User: Which surface does this nanobody cover on its target, protein-L-isoaspartate carboxylmethyltransferase from Microbacterium sp.?

Target, possibly a single domain: MAFPNAQTLQTWVDEFRDLGYPSAGTLRVLARDGDAATEDGLLTVHLADAETSIYVEPESSASERWLITLEARDEPITLDPAAMLRLAGELASVSALCAFLEARSIAARADRTA

Starting nanobody: QVQLVESGGGLVQAGGSLRLSCAASGFWDRILKVHWYRQAPGKEREWVAAIQRLSGITHYADSVKGRFTISRDNAKNTVYLQMNSLKPEDTAVYYCNVLARVTRPEMEFYWGQGTQVTVSA

The predicted pose of the binder on its target:
């Protein structure tokens, strides 16, 4: 409906990767249904040194704003300083990804209305 | 395995109200977000509303804002969709769709079987 379909989201994620940002963790487009050309999805993020579940999606079907949800953890994590620095880099890249997706969403809506 | 059961559909006159339920027995604490979708005959499935299980943050499609309210009851492992001021164009099969943890960090979507809502003019 207002979400990009899963195929479009995959295209935008691929374009983001081509920009050469540091790793944003492992990014996977999760399609809501097997028909990626007609159904929406969301983006899941797997961080190298943490087991926190993270997903990325638009704020609403009418919004160009993309939000990151870090789910509650069952247990604490303990990281050495190098792992902590890697995590900080991954989180910065996820933030950049959301800014990129917002720009794509704005452009896509402008094209549909122009 | 996630078990989702929708209920509360039926026939109602325009202007009336219905409350749909989506019960998620056995999996509630693994559910991250619950969505309602609907599909009218000959049309593509469309998103209606969503709620994050823990935070309770809600989102609505423009076509239902102000008329529909999504809520959850953590004690009953159930999400509700209160539908007020119903219109014939709200006629559809309504589906519950959940995003749930399988294992950390893996997530999956699950669908219910659907419940029919029919709004007569």
């Amino acid at each position: 409906m207002a979400f990009p379909n899963a195929q479009t989201l995959q295209t935008w994620v691929d374009e983001f990767r081509d920009l050469g940002y540091p790793s944003a963790g492992t990014l996977r487009v999760l399609a809501r249904d097997g028909d990626a050309a007609t159904e929406d999805g969301l983006l899941t993020v797997h961080l190298a040194d943490a087991e926190t579940s993270i997903y990325v999606e638009p704020e609403s079907s009418a919004s160009e704003r993309w939000l990151i949800t870090l789910e509650a953890r069952d247990e604490p994590i303990t990281l050495d300083p190098a792992a902590m620095l890697r995590l900080a880099g991954e989180l910065a890249s996820v933030s950049a990804l959301c800014a990129f997706l917002e720009a794509r969403s704005i452009a896509a809506r402008a094209d549909r209305t122009a | 395995q996630v078990q989702l059961v929708e209920s509360g559909g039926g026939l109602v006159q325009a202007g009336g109200s219905l409350r749909l339920s989506c019960a998620a027995s056995g999996f509630w604490d693994r559910i991250l977000k619950v969505h309602w979708y609907r599909q009218a005959p000959g049309k593509e499935r469309e998103w209606v509303a969503a709620i994050q299980r823990l935070s309770g943050i809600t989102h609505y499609a423009d076509s239902v804002k102000g008329r529909f309210t999504i809520s959850r009851d953590n004690a009953k492992n159930t999400v509700y969709l209160q539908m007020n001021s119903l219109k014939p164009e709200d006629t559809a099969v309504y589906y519950c769709n959940v995003l749930a943890r399988v294992t950390r960090p893996e997530m999956e979507f699950y669908w219910g079987q659907g419940t029919q809502v029919t709004v007569s003019a």

Expert: It covers a set of strands bearing target Leu30, Leu42, Thr44, His46 and Tyr55, plus neighbouring loops bearing Arg32 and Glu71. Both the complexes and the binding outcomes are computed predictions, not measurements. Numbering runs sequentially along each chain, without an antibody scheme.

User: Taking the best design so far as the parent each time, how does the nanobody mutant Leu54Ala+Ile57Glu fare?

Expert: It is level by the score. In CDR2, Leu54 only grazes target Ala72, and neither Ile57 nor the replacements make lasting contact, so there is apparently little to lose. The starting design remains the parent.

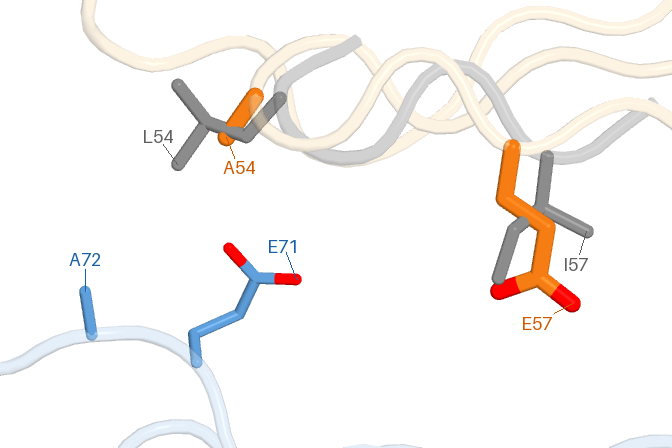
Leu54Ala+Ile57Glu near target Glu71 and Ala72, with old side chains gray, new ones orange and target residues blue. Here and below, any dashes link polar atoms that lie close in one sampled model; the text counts only contacts that most of the models share.

User: What about His59Tyr+Leu99Tyr+Arg104Leu?

Expert: This is far inferior by the score, with no reliable pose. In the parent, CDR2 His59 hydrogen-bonds to the target's Glu59 backbone, while in CDR3, Leu99 rests on target Leu42 and Tyr55 and Arg104 pairs with target Asp74. Tyrosine may crowd position 99, but no mutation is isolated.

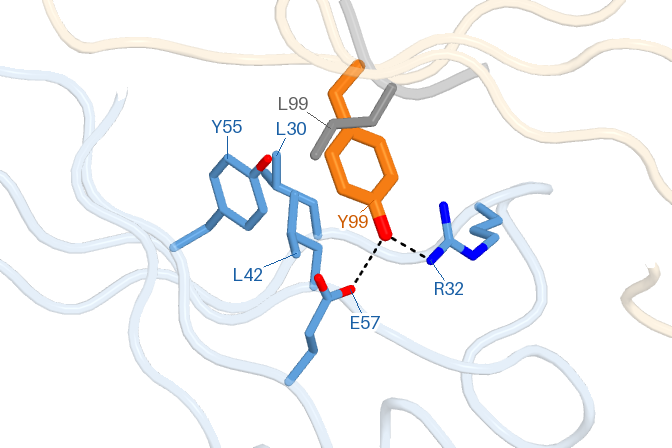
Leu99Tyr beside target Leu42 and Tyr55.

User: And Leu99Thr+Pro105Asp?

Expert: The score rates it inferior. The pose shifts, and both CDR3 positions lose their contacts, including Pro105's with target His46. Small polar side chains probably replace this nonpolar packing poorly.

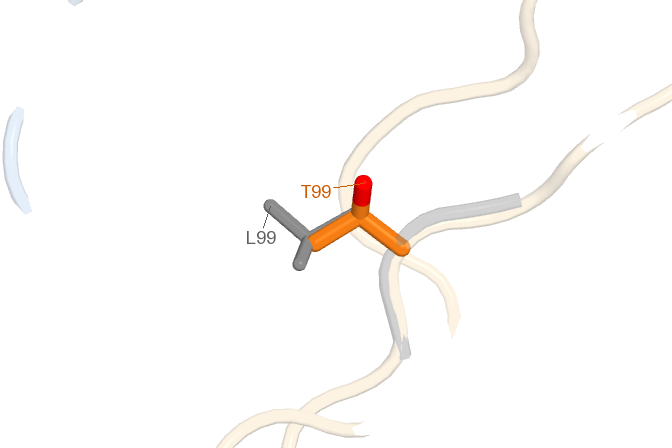
Leu99Thr, with the old binder overlaid on the new pose.

User: How does His35Gln+His59Asn+Met107Phe do?

Expert: It is inferior by the score, and its placement is uncertain. Besides changing His59, it replaces CDR1 His35, which hydrogen-bonds to target Arg32, and CDR3 Met107, which lies across target Thr44, Ser53, Ile54 and Tyr55. A rigid ring may fit there less readily than flexible methionine.

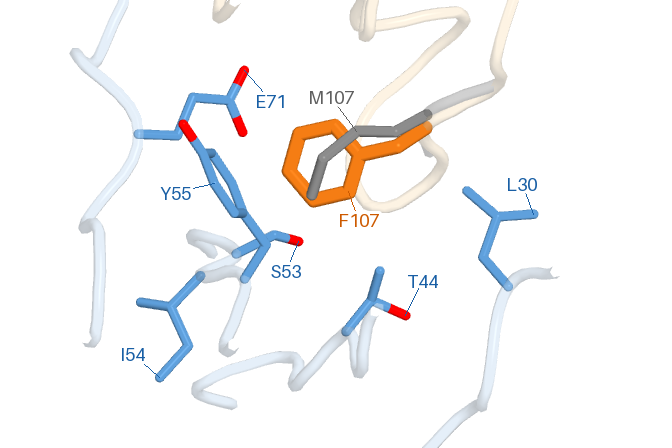
Met107Phe among target Thr44, Ser53, Ile54 and Tyr55.

User: What happens with Leu32Ser+Phe109Arg?

Expert: By the score it is far inferior, and no dependable pose emerges. CDR1 Leu32 ordinarily packs against target Tyr55 and Glu71, and CDR3 Phe109 against target Leu30, Ala31, Arg32 and Leu42. Both hydrophobic side chains go, and the new arginine could repel target Arg32.

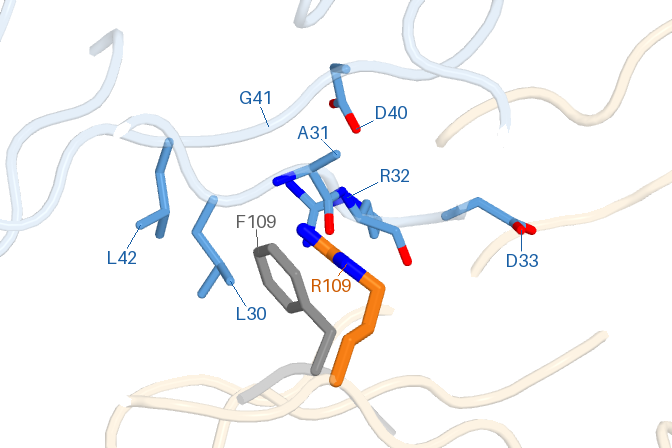
Phe109Arg overlaid on the parent's pose, near target Leu30, Arg32 and Leu42.

User: And Lys33His+Leu99Ile+Phe109Val?

Expert: The mutant is far inferior by the score, without a trustworthy pose. CDR1 Lys33 forms a salt bridge with target Glu57 that mostly neutral histidine is unlikely to keep. Isoleucine and valine stay hydrophobic, but branch near the backbone and may fit differently.

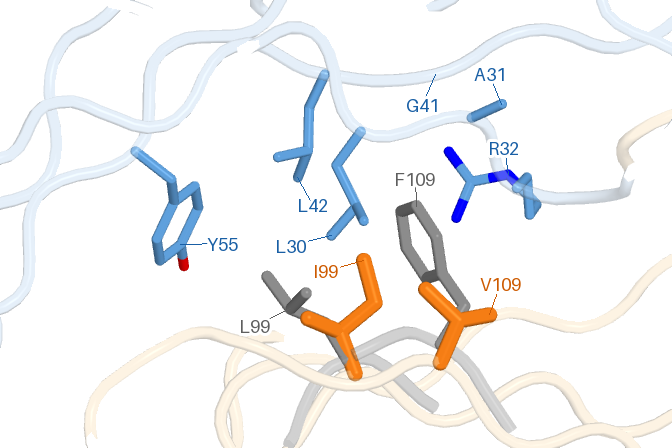
Phe109Val+Leu99Ile overlaid on the parent's pose, near target Leu30, Leu42 and Tyr55.

User: What of Leu99Trp+Arg104Pro+Phe109Pro?

Expert: It ranks far inferior by the score and cannot be placed reliably. Two prolines could distort CDR3 while removing its salt bridge to target Asp74 and its ring against target Leu30. Tryptophan may also be too bulky at 99.

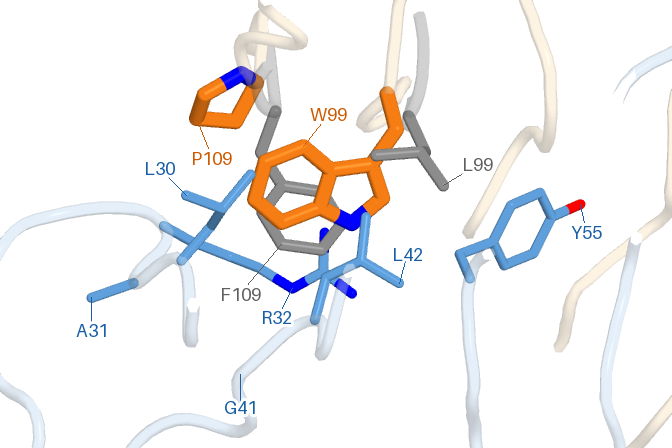
Leu99Trp+Phe109Pro near target Leu30, Arg32, Leu42 and Tyr55.

User: How about Leu54Ala+Ile57Glu+Phe109Leu?

Expert: The score is about unchanged, so the parent stays. Leu109 keeps contact with target Leu30 and Arg32, though not Ala31 or Leu42, and binder His35 gains a hydrogen bond to target Glu57. Since the CDR2 pair alone is neutral, position 109 seems not to require an aromatic ring.

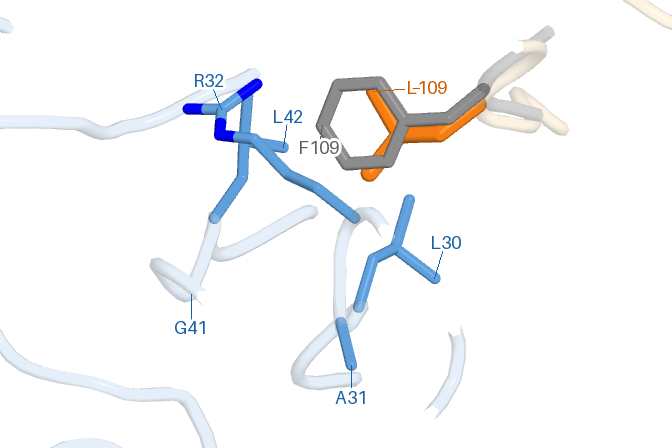
Phe109Leu against target Leu30, Ala31, Arg32 and Leu42.

User: And Lys33Gln+Leu54Gln+Asn97Thr?

Expert: That one is far inferior by the score, with no settled pose. Gln33 cannot form a salt bridge with target Glu57, and threonine may miss the hydrogen bond from CDR3 Asn97 to target Arg32. Either seems likelier to matter than the peripheral position 54.

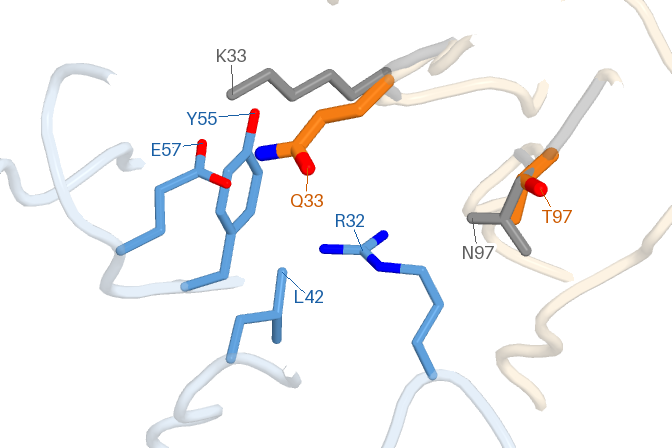
Lys33Gln+Asn97Thr overlaid on the parent's pose, near target Arg32 and Glu57.

User: Where does Asp29Leu+Gln52Asn+Leu54Ala land?

Expert: It lands far inferior by the score, lacking a credible pose. CDR1 Asp29 has no lasting target contact, CDR2 Gln52 only brushes target Tyr55 and Thr69, and Leu54Ala is tolerated elsewhere. The contacts do not explain this result.

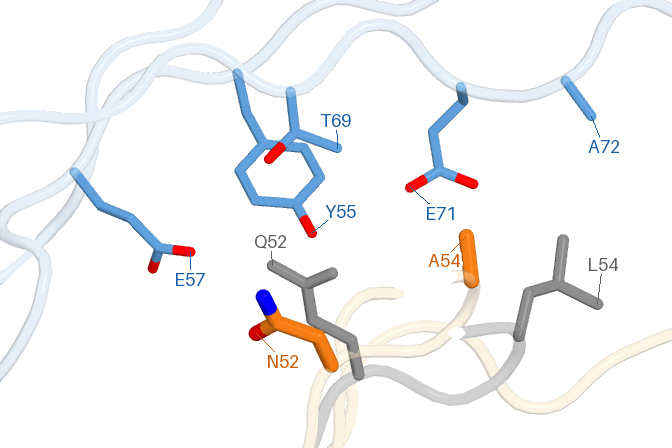
Gln52Asn+Leu54Ala overlaid on the parent's pose, near target Tyr55, Thr69 and Ala72.

User: What about Arg30Lys+Leu54Ala+Arg104Tyr?

Expert: It is superior by the score and becomes the parent. Position 104 trades its salt bridge with target Asp74 for packing against target His46, Glu51 and Thr52, plus hydrogen bonds to the Leu47 and Ala50 backbone. Tyrosine's flat ring and hydroxyl plausibly suit this loop. CDR1 Lys30 makes no lasting contact and Ala54 hardly any, so Tyr104 is the likeliest contributor, though not isolated. Binder Gln52 and Arg101 also gain hydrogen bonds to target Tyr55 and Ser53, respectively, while Leu99 leaves target Leu42.

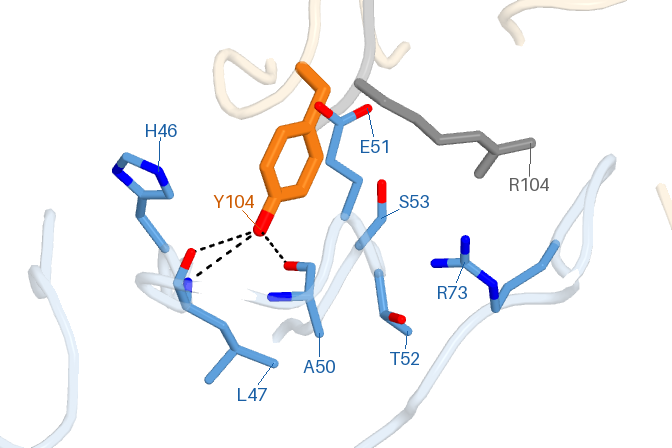
Arg104Tyr beside target His46, Leu47, Ala50, Glu51 and Thr52.

User: And Arg101Glu+Thr103Ser?

Expert: The score rates this superior, so both CDR3 mutations carry into the new parent. Glu101 hydrogen-bonds to target Ser53 as arginine does, and neither residue at 103 holds a contact. Binder Met107 regains packing against target Ile54 and Tyr55, while Tyr104 loses its bond to target Leu47. The loop may sit more comfortably, but the contacts give no clear cause.

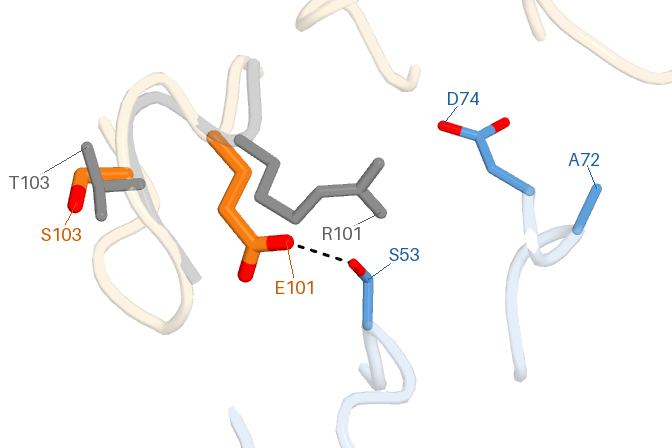
Arg101Glu+Thr103Ser near target Ser53, Ala72 and Asp74.

User: How does Ala54Leu+Glu101Arg+Tyr104Arg compare?

Expert: It is far inferior by the score, so the parent stands. Leu54 just skims target Ala72, and both restored arginines form salt bridges with target Glu71. Those apparently cannot replace Tyr104's loop contacts and the hydrogen bond to target Ser53.

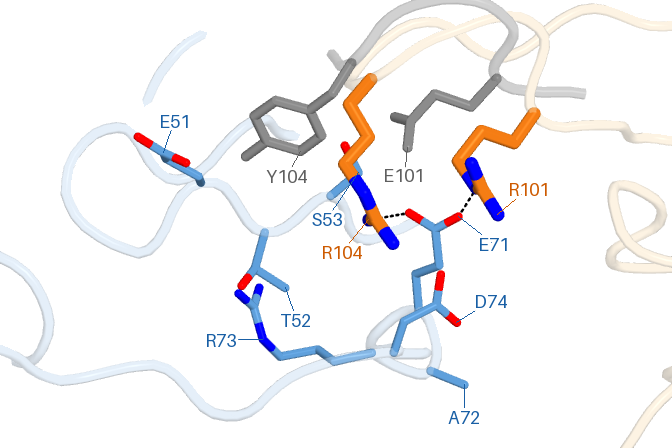
Tyr104Arg+Glu101Arg near target Glu51, Ser53 and Glu71.

User: What does Gln52Lys+Leu99Ile+Met107Asn do?

Expert: It comes out far inferior by the score, with no convincing pose. All three parent residues touch target Tyr55, Gln52 through a hydrogen bond and the others through packing. Changing them together may undo the fit around that ring.

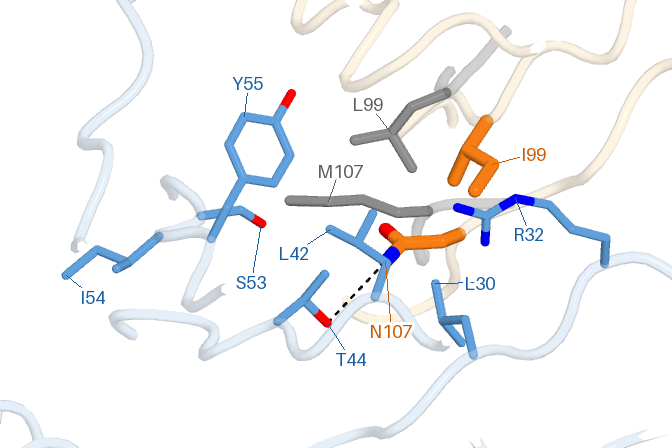
Met107Asn+Leu99Ile near target Thr44, Ile54 and Tyr55.

User: And Leu32Val+Pro105Ser+Phe109Val?

Expert: By the score this is far inferior, and the pose is unresolved. The short valines may fail to reach target Tyr55 and Leu30, while serine gives up the proline ring that rests on target His46.

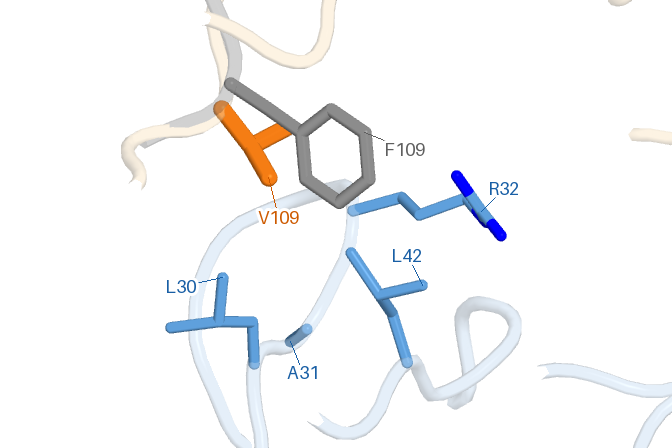
Phe109Val near target Leu30, Ala31, Arg32 and Leu42.

User: What about Asn97Asp+Met107Val?

Expert: It is far inferior by the score. Asp97 turns a hydrogen bond with target Arg32 into a salt bridge, but framework Trp111 loses its bond to that arginine's backbone. Val107 keeps the main-chain bond to target Arg28 and touches target Leu30 and Thr44, yet misses Ser53, Ile54 and Tyr55. That shorter reach may outweigh the new charge pair.

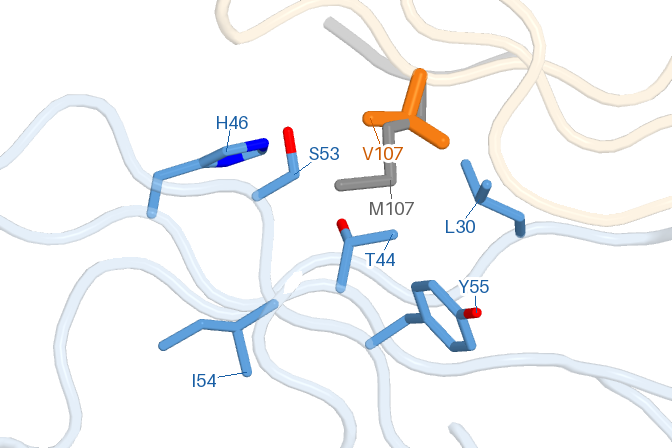
Met107Val among target Leu30, Thr44, Ser53, Ile54 and Tyr55.

User: How does Leu32Met+Glu108Lys+Phe109Leu fare?

Expert: It is comparable by the score and is not carried forward. Met32 preserves packing against target Tyr55 and Glu71, and Leu109 again holds target Leu30 and Arg32. CDR3 position 108 loses its salt bridge with target Arg28, perhaps tolerably because binder Glu106 also pairs with that arginine.

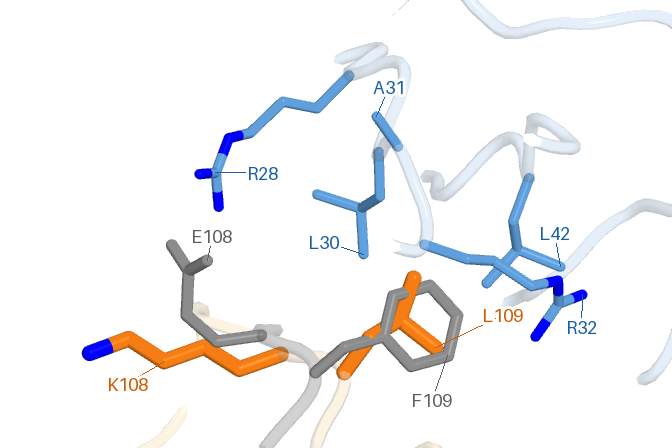
Phe109Leu+Glu108Lys near target Arg28, Leu30 and Arg32.

User: And Tyr104Ile+Pro105Val+Phe109Gln?

Expert: The score puts it far inferior, and no firm pose results. Both residues resting on target His46 change, isoleucine lacks a hydroxyl for the Ala50 backbone, and polar glutamine probably suits target Leu30 and Leu42 poorly.

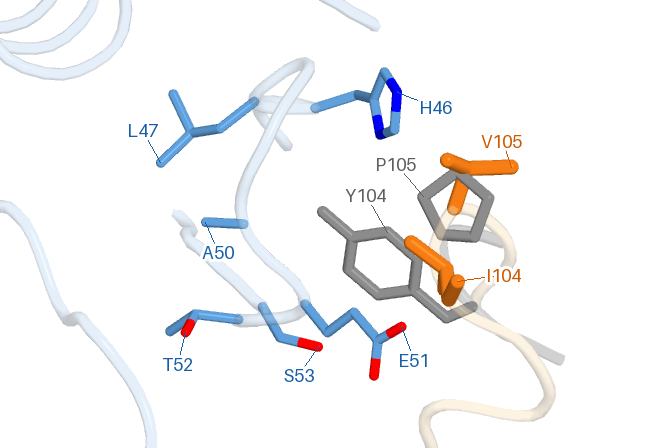
Tyr104Ile+Pro105Val near target His46, Ala50, Glu51 and Thr52.

User: What of Asn97Glu+Phe109Asp?

Expert: It is inferior by the score. The pose changes, and both acids touch target Arg32 without forming salt bridges. Glu97 loses asparagine's hydrogen bond and approaches the like-charged target Glu39, while Asp109 abandons target Leu30, Ala31 and Leu42. Repulsion and lost packing could both contribute.

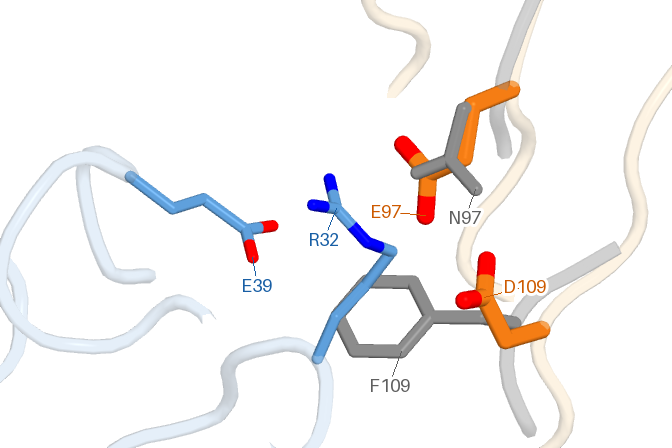
Phe109Asp+Asn97Glu near target Arg32 and Glu39, with the old binder overlaid on the new pose.

User: Which design is best overall?

Expert: The one carrying Arg30Lys+Leu54Ala+Arg101Glu+Thr103Ser+Arg104Tyr. It is far superior to the start by the score, with moderate confidence in its predicted interface.

Final nanobody: QVQLVESGGGLVQAGGSLRLSCAASGFWDKILKVHWYRQAPGKEREWVAAIQRASGITHYADSVKGRFTISRDNAKNTVYLQMNSLKPEDTAVYYCNVLAEVSYPEMEFYWGQGTQVTVSA

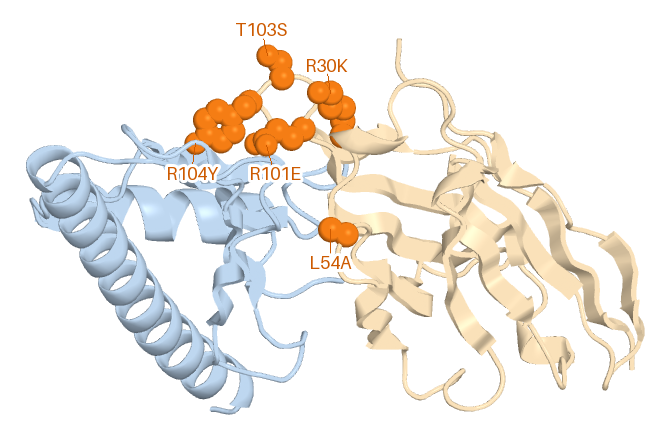
The final complex, with the target pale blue, the binder pale orange and side chains that differ from the start as orange spheres.

User: So what does this target want from a binder?

Expert: The predictions favor a CDR3 that packs broadly: tyrosine at 104 and proline at 105 against target His46 and the adjoining loop, long, flexible methionine at 107 across the strands, and phenylalanine or leucine at 109 over target Leu30. Around target Tyr55, they favor leucine at 99, leucine or methionine at 32, and glutamine at 52.

The preferred polar contacts are binder Lys33 with target Glu57, Glu101 with target Ser53, and neutral Asn97, alongside framework Tyr37 and Trp111, with target Arg32. Binder positions 54, 57 and 108 look more forgiving.

Since the mutations come in groups, the warnings are inferences: avoid short or polar replacements at 107 and 109, departures from leucine at 99, acids at 97, and trading broad packing for extra salt bridges.